Side-chain swaps in a minibinder against a SpoIIAA-like protein

The target, a SpoIIAA-like protein from Alphaproteobacteria: MPITWGVDHDHRIVSATGSGVLTKTDFDGYLDELAAAATLSFGKIFHMDNCRLEMSKEDLVSIGARIRSHEVDQLMGRVAVVAASDELHEQAEKFNAKVLAARPLRVFRDVASAFAWLSDAPIDRAQFVNSRSMAR

The starting binder, 82 residues long: MTFLEFIIELYKNKKISKKQFKEGLRLFKKINKLIFDFFESITEVFKDDDDEEIERLLNIAIKFSQKNHKKLMKKYEKIAKQ

The predicted pose of the binder on its target:
């Protein structure tokens, strides 16, 4: 359970939290769950303030290969990583630089900036209201 | 036979429509761009790593390429059966 997550259907955002030490196996399990829930295309906020990545270069490249393979089937949603400390911010930037995925990923120091970036995508207001009325 | 030769043959023999042929071309381009960009990124991002390490990373990319070429064929077979 190093990665827990939930879905905000109103905003079409996955909110995920990493805890402790995160490995490639943990991240693969997380992606399996998102695929099963049909949320790979949702925007994602990933909270990394309480976790450390333990991944080799091979692990990162393999994760990137998997993400690119999903891009064949669908548009992968943007990822906003929240990492407040300089150390954790640098960890997230290194992950992004080496994962080699095509989908956009940005690192933010706070949740508000991350959410704002994910919410800037043009969305039909009528479609958004309908999604909210079905979320419960 | 290459994927392009395959779909050209299907089109010439009226086994697929013009729309299905164009969808095949778009799928081919999308998958090959994803593969090419991945190889290029590995060589650029890890250019200062030793040769053995780069080779291990490129082997991952080869496996990725093989998997996605199989996916290309599978996805197109569904398109061609319509």

The binder's second and third helices lay against a helical stretch of the target from Lys57 to Asp73, and also reached target Lys98 and Leu100. This site had a hydrophobic middle and charges at both ends. All structures and binding effects described here were computed, not measured.

1. Glutamate 53 went to arginine and arginine 56 to lysine. Both had faced target Glu58, the first as a like charge, the second in a salt bridge. The swaps sharply weakened predicted affinity. No reliable pose emerged; perhaps arginine at 53 merely traded repulsion from target Glu58 for repulsion from target Lys57.

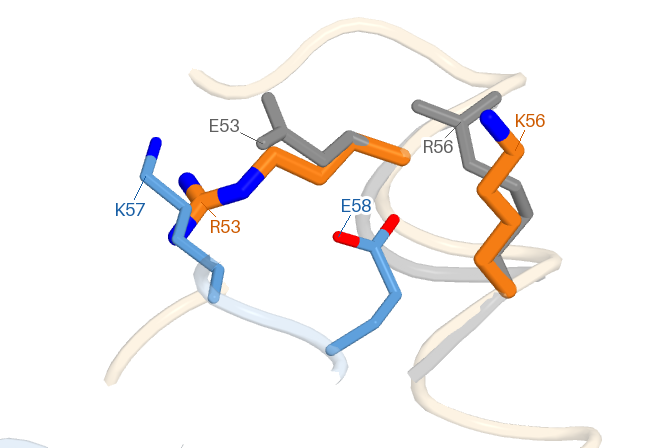
Glutamate 53 to arginine and arginine 56 to lysine near target Lys57 and Glu58, with old side chains gray, new ones orange and target residues blue. These views use one predicted model apiece and draw its polar contacts as dashes; a bond that most other predictions lack is treated as absent in the text.

2. Leucine 34, which lay against target Glu71 and Val72, became valine, and serine 41, against target Leu100, became threonine. Judged against the running best, still the starting design, predicted binding hardly changed. Val34 touched target Arg68 and Val72, while Thr41 made no lasting contact, suggesting some latitude at both positions. Neither swap was kept.

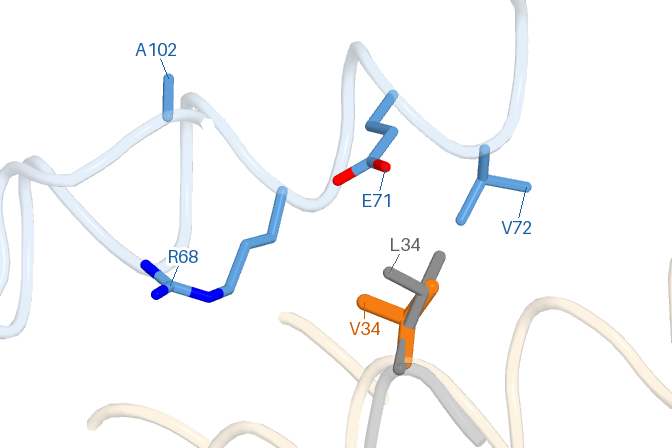
Leucine 34 to valine beside target Arg68, Glu71 and Val72.

3. This trial took leucine 27 to isoleucine, phenylalanine 46 to leucine and glutamate 53 to valine. Leu27 had grazed target Val72, Phe46 had covered target Lys57, Val61 and Lys98, and Glu53 had sat near target Glu58. With these swaps the modelled complex weakened severely and could not be placed with confidence. Losing the broad ring at 46 was one plausible cause.

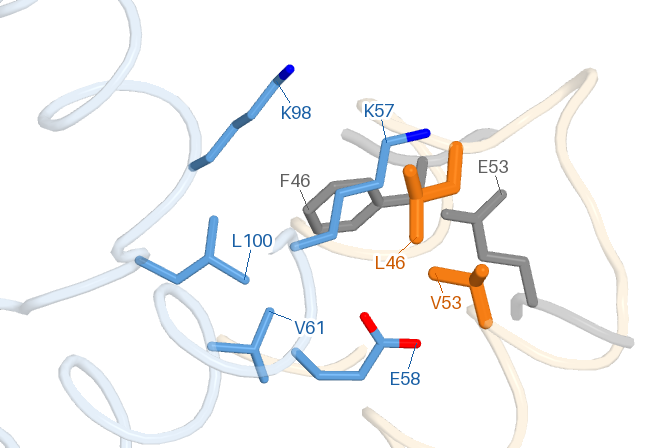
Phenylalanine 46 to leucine and glutamate 53 to valine near target Lys57, Glu58 and Val61.

4. Phenylalanine 46, on that same patch, went to tyrosine, as did lysine 75, which had no regular partner. The variant showed a large loss in predicted affinity and no dependable pose. A hydroxyl at 46 may have fitted poorly among the target's aliphatic carbons, though the second swap clouded that reading.

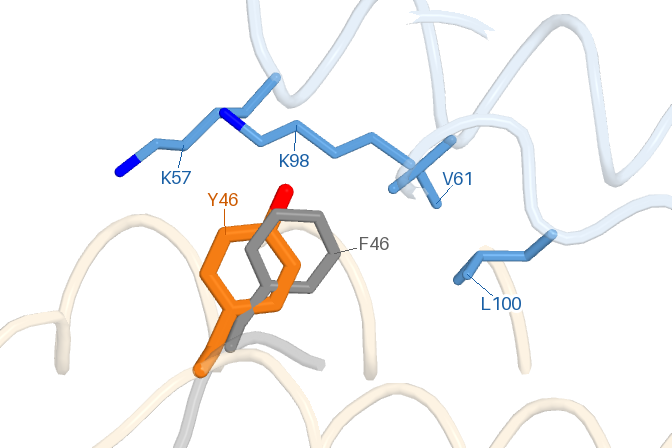
Phenylalanine 46 to tyrosine among target Lys57, Val61, Lys98 and Leu100.

5. Aspartate 37 became alanine, aspartate 49 asparagine and phenylalanine 64 tyrosine. Asp37 had brushed target Arg68, Asp49 had paired with target Lys57, and Phe64 had rested on target Ala65, Arg68 and Ser69. Where these swaps were made, computed affinity fell steeply. The pose was unresolved, but removing two acids near basic target residues could have been costly.

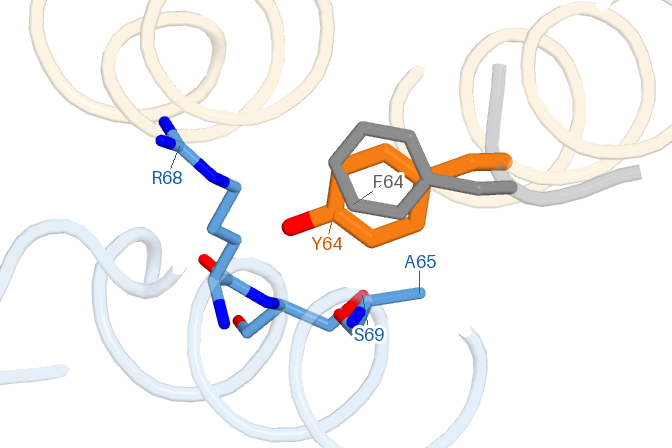
Phenylalanine 64 to tyrosine beside target Ala65, Arg68 and Ser69.

6. Aspartate 49 to asparagine and glutamate 53 to arginine, at the acids near target Lys57 and Glu58, came with asparagine 68 to tyrosine, at a hydrogen bond to target Ser69. The set greatly weakened predicted affinity, leaving no trustworthy pose. Plausibly, this end of the binder had become too positive for target Lys57.

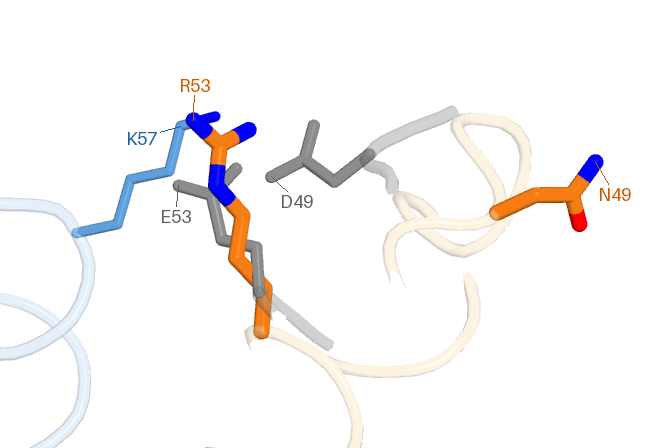
Glutamate 53 to arginine and aspartate 49 to asparagine near target Lys57.

7. Leucine 34 went to glutamine, leucine 57 to isoleucine and asparagine 68 to serine. They had touched, respectively, target Glu71 and Val72; Lys57, Glu58 and Val61; and Ser69. Against the running best, modelled binding was about level. Gln34 hydrogen-bonded to target Arg68, perhaps offsetting losses as Ile57 kept only target Val61 and Ser68 lost its hold. The swaps were not retained.

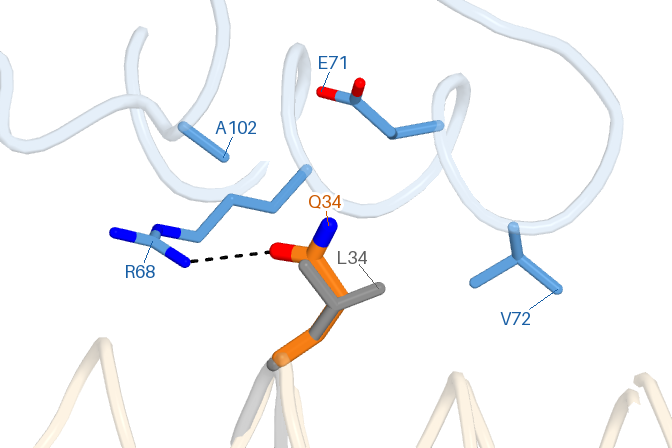
Leucine 34 to glutamine beside target Arg68, Glu71 and Val72.

8. Glutamate 23, without a steady contact, became leucine, and asparagine 68, bonded to target Ser69, became aspartate. Owing to the pair, the predicted complex strengthened, and this became the running best. Asp68 kept the hydrogen bond and also packed against target Ser69, while Leu23 found no steady partner. A carboxylate may have accepted the serine's hydrogen bond better, but neither swap was tested alone.

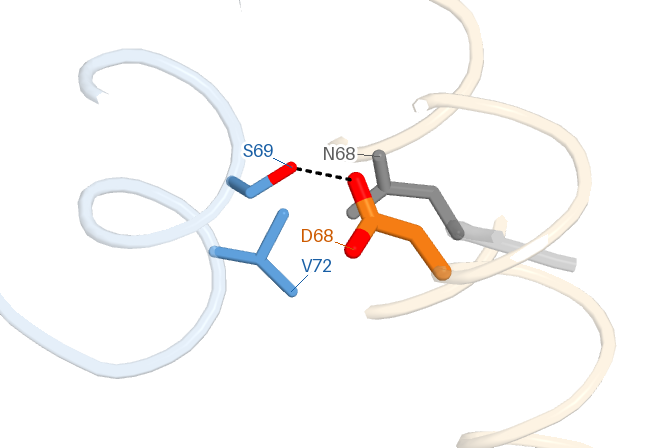
Asparagine 68 to aspartate beside target Ser69 and Val72.

9. Lysine 30 went to arginine, phenylalanine 46 to asparagine and aspartate 49 to phenylalanine. Lys30 had bonded to the backbone of target Glu71 and touched Val72, Phe46 had covered target Lys57 and Val61, and Asp49 had paired with that lysine. The variant suffered a heavy loss in predicted affinity and gave no credible pose. Removing both ring and acid from target Lys57 seemed likelier to blame than the conservative swap at 30.

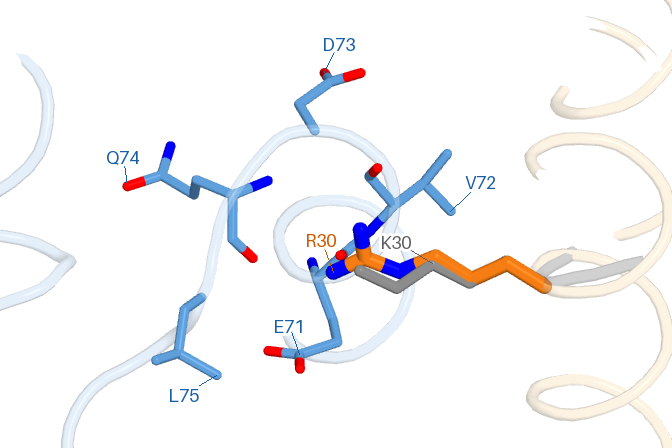
Lysine 30 to arginine near target Glu71, Val72 and Asp73.

10. Aspartate 49 became serine, arginine 56 lysine and tyrosine 76 phenylalanine. The first two had formed salt bridges with target Lys57 and Glu58; Tyr76 had no stable contact. With these swaps, expected affinity dropped far, and the binder's placement was uncertain. Serine could not replace the charge at 49, which may have mattered.

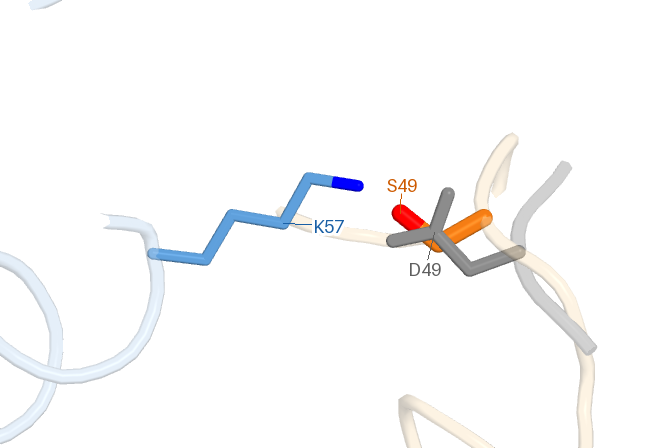
Aspartate 49 to serine near target Lys57.

11. Glutamate 53 went to aspartate and arginine 56 to proline, altering the like charge and the salt bridge at target Glu58. The swaps left predicted affinity essentially as it was, and were not kept. Asp53 made no steady contact and Pro56 only skimmed target Glu58. The bridge thus looked dispensable here, and proline was perhaps tolerated because it lay near the start of its helix.

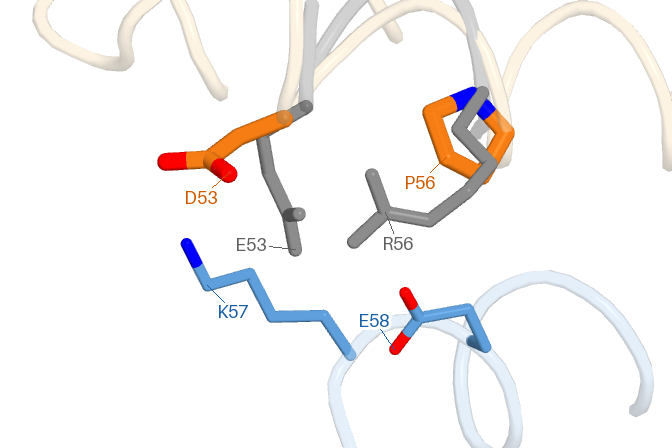
Glutamate 53 to aspartate and arginine 56 to proline near target Lys57 and Glu58.

12. Phenylalanine 38, seated on target Val61, Gly64, Ala65 and Arg68, became tryptophan, and arginine 56, paired with target Glu58, became lysine. Judged against the running best, predicted binding was much diminished. Trp38 no longer touched target Gly64, Lys56 scarcely reached target Glu58, and binder Ile42 and Val45 lost contacts. Since the bridge had been expendable in trial 11, the larger ring may have wedged the helix away.

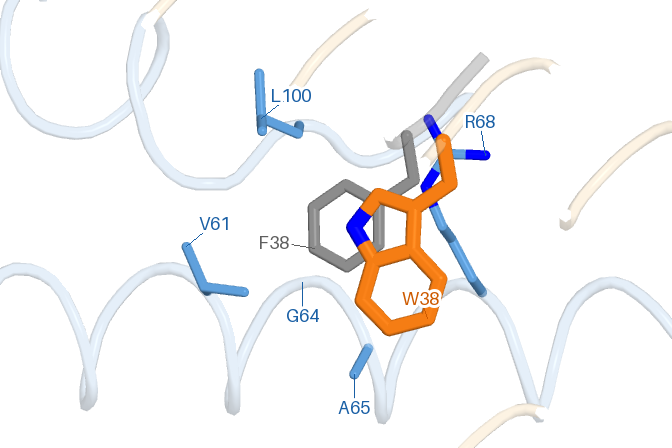
Phenylalanine 38 to tryptophan against target Val61, Gly64, Ala65 and Arg68.

13. Valine 45, touching target Lys98, went to threonine, and glutamate 53, near target Glu58, went to alanine. The modelled complex weakened drastically and had no settled pose. Threonine put a hydroxyl into a nonpolar contact, and alanine removed an acid near target Lys57; either might have been responsible.

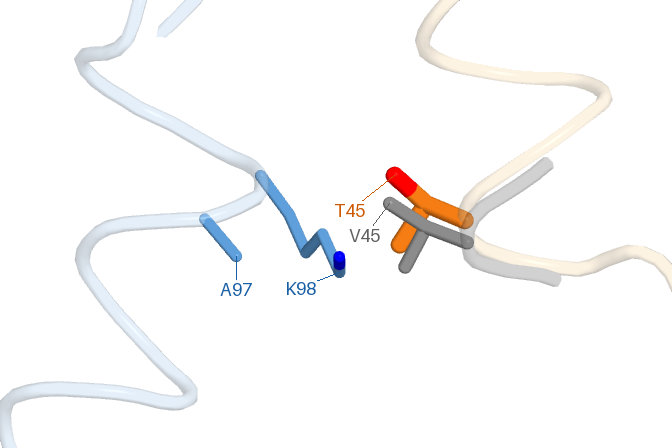
Valine 45 to threonine near target Ala97 and Lys98.

14. Phenylalanine 38 became tyrosine and phenylalanine 46 histidine. The first had lain on target Val61, Gly64, Ala65 and Arg68, the second on target Lys57 and Val61. The variant showed a loss in predicted affinity. Tyr38 added hydrogen bonds to the backbone of target Val61 and Val99, but His46 retained only target Lys57. The new bonds apparently did not repay the burial of polar groups and the thinner packing at 46.

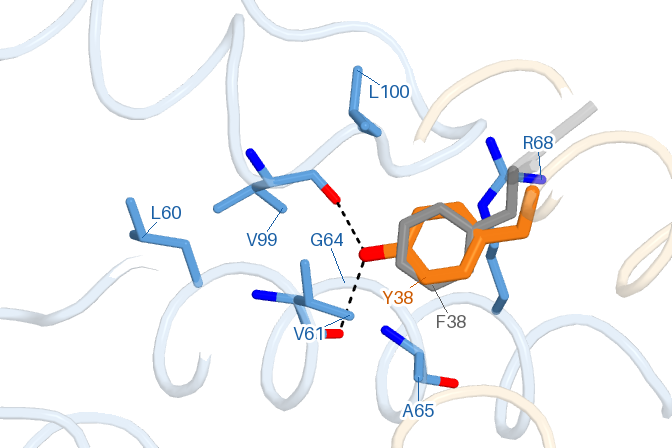
Phenylalanine 38 to tyrosine among target Val61, Gly64, Ala65, Arg68 and Val99.

15. Arginine 26 went to methionine, lysine 30 to arginine and lysine 71 to arginine. Arg26 had no steady partner, Lys30 had held target Glu71 and Val72, and Lys71 had paired with target Asp73. Where these swaps were made, predicted affinity climbed, giving a new running best. Met26 stayed free, Arg30 kept the same contacts, and Arg71 added a hydrogen bond to the backbone of target Ser69. Its guanidinium could serve two partners at once, a plausible benefit that no variant isolated.

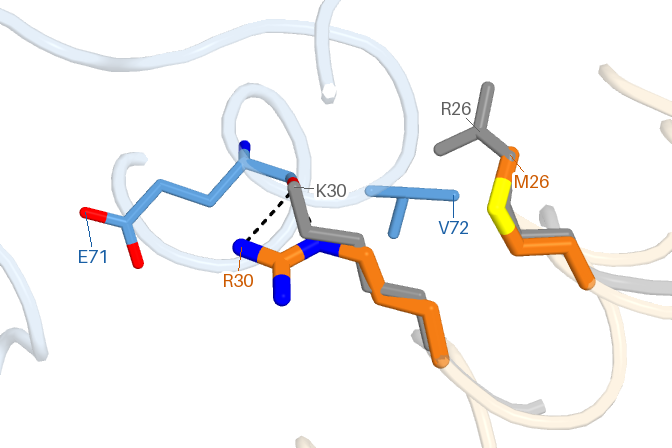
Lysine 30 to arginine and arginine 26 to methionine, with target Glu71 and Val72.

16. Isoleucine 60, spanning target Glu58, Val61 and Ser62, became methionine, and tyrosine 76, now against target Met134, became serine. The swaps markedly weakened predicted affinity. Met60 touched only target Glu58 and Ser76 made no regular contact, so lost packing at two separate places was the likely cost.

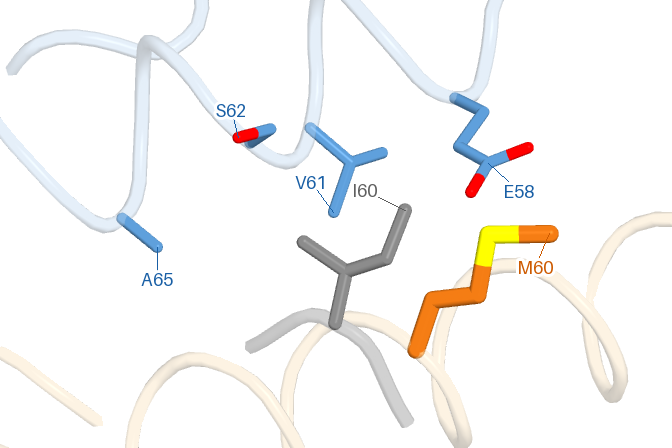
Isoleucine 60 to methionine beside target Glu58, Val61 and Ser62.

17. Glutamine 20 went to tryptophan, aspartate 49 to glutamine and isoleucine 79 to aspartate. Gln20 had bonded to the backbone of target Met134, Ile79 had packed against that residue, and Asp49 had paired with target Lys57. Relative to the running best, computed binding was far poorer. Trp20 and Asp79 lost hold of the target, and Gln49 merely touched the lysine, suggesting that both ends of the interface had loosened.

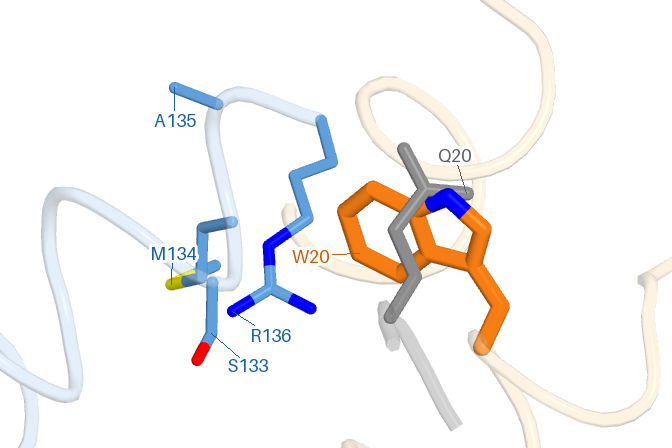
Glutamine 20 to tryptophan near target Ser133 and Met134.

18. Aspartate 68, bonded to target Ser69 and touching Val72, reverted to asparagine, and leucine 72, just grazing target Val72 and Asp73, became histidine. Owing to these swaps, the predicted complex weakened. The binder shifted, with His72 taking over the bond to target Ser69 and Asn68 bonding to the backbone of target Ala65. This fitted a preference for aspartate at 68, although the histidine could equally have caused the shift.

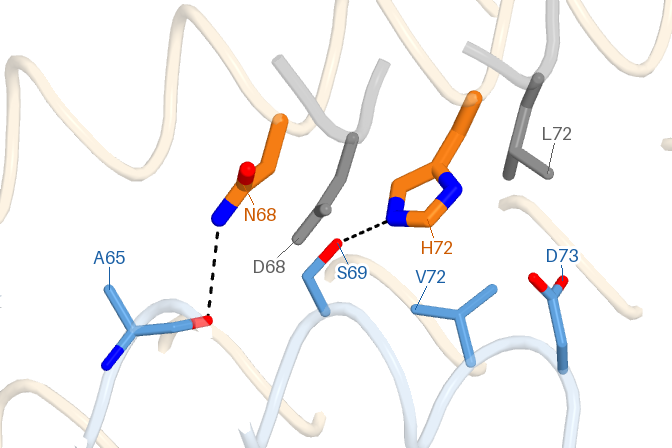
Aspartate 68 to asparagine and leucine 72 to histidine near target Ala65, Ser69 and Val72.

19. Phenylalanine 38 became methionine, aspartate 49 asparagine and tyrosine 76 leucine. Phe38 had covered target Val61, Ala65, Arg68 and Leu100, Asp49 had paired with target Lys57, and Tyr76 had touched target Met134. The variant showed a large loss in predicted affinity and no convincing pose. Two rings and a salt bridge went together, so the cause could not be assigned.

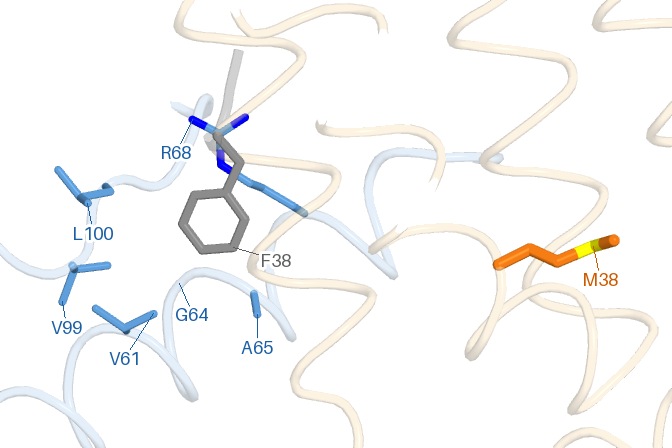
Phenylalanine 38 to methionine among target Val61, Ala65, Arg68 and Leu100.

The best design overall came from trial 15. It carried Leu23, Met26, Arg30, Asp68 and Arg71, had a confidently modelled interface, and was predicted to bind better than the start.

Its sequence: MTFLEFIIELYKNKKISKKQFKLGLMLFKRINKLIFDFFESITEVFKDDDDEEIERLLNIAIKFSQKDHKRLMKKYEKIAKQ

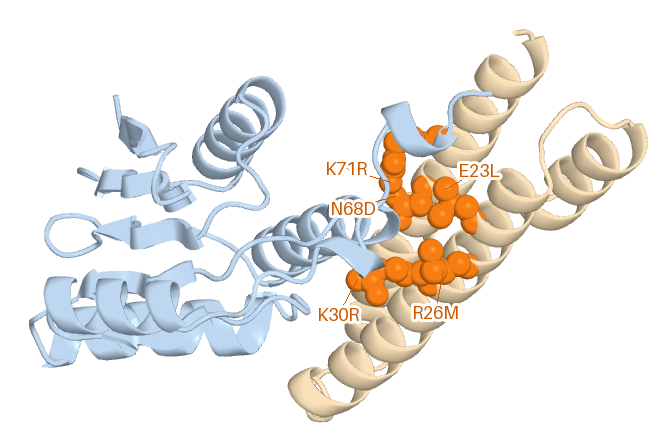
The final complex, with the target pale blue, the binder pale orange and side chains that differ from the start as orange spheres.

The predictions favored a hydrophobic middle, with binder Phe38, Phe46, Leu57 and Ile60 around target Val61, and Phe64 on target Ala65. At one end they favored binder Asp49 opposite target Lys57, with an acid retained at 53. At the other they favored Asp68 on target Ser69, Arg71 bridging target Ser69 and Asp73, and a long basic side chain at 30 reaching the backbone of target Glu71. Beyond these, binder Leu23, Tyr76 and Ile79 gathered around target Met134, whose backbone bonded to binder Gln20. Binder position 34 tolerated both valine and glutamine.

Because swaps always came in groups, the warnings remain inferences. The predictions argued against larger, smaller or more polar replacements for phenylalanine at binder positions 38 and 46, against lysine at 56 or replacing Tyr76, and against removing the negative charge at 49 or 53.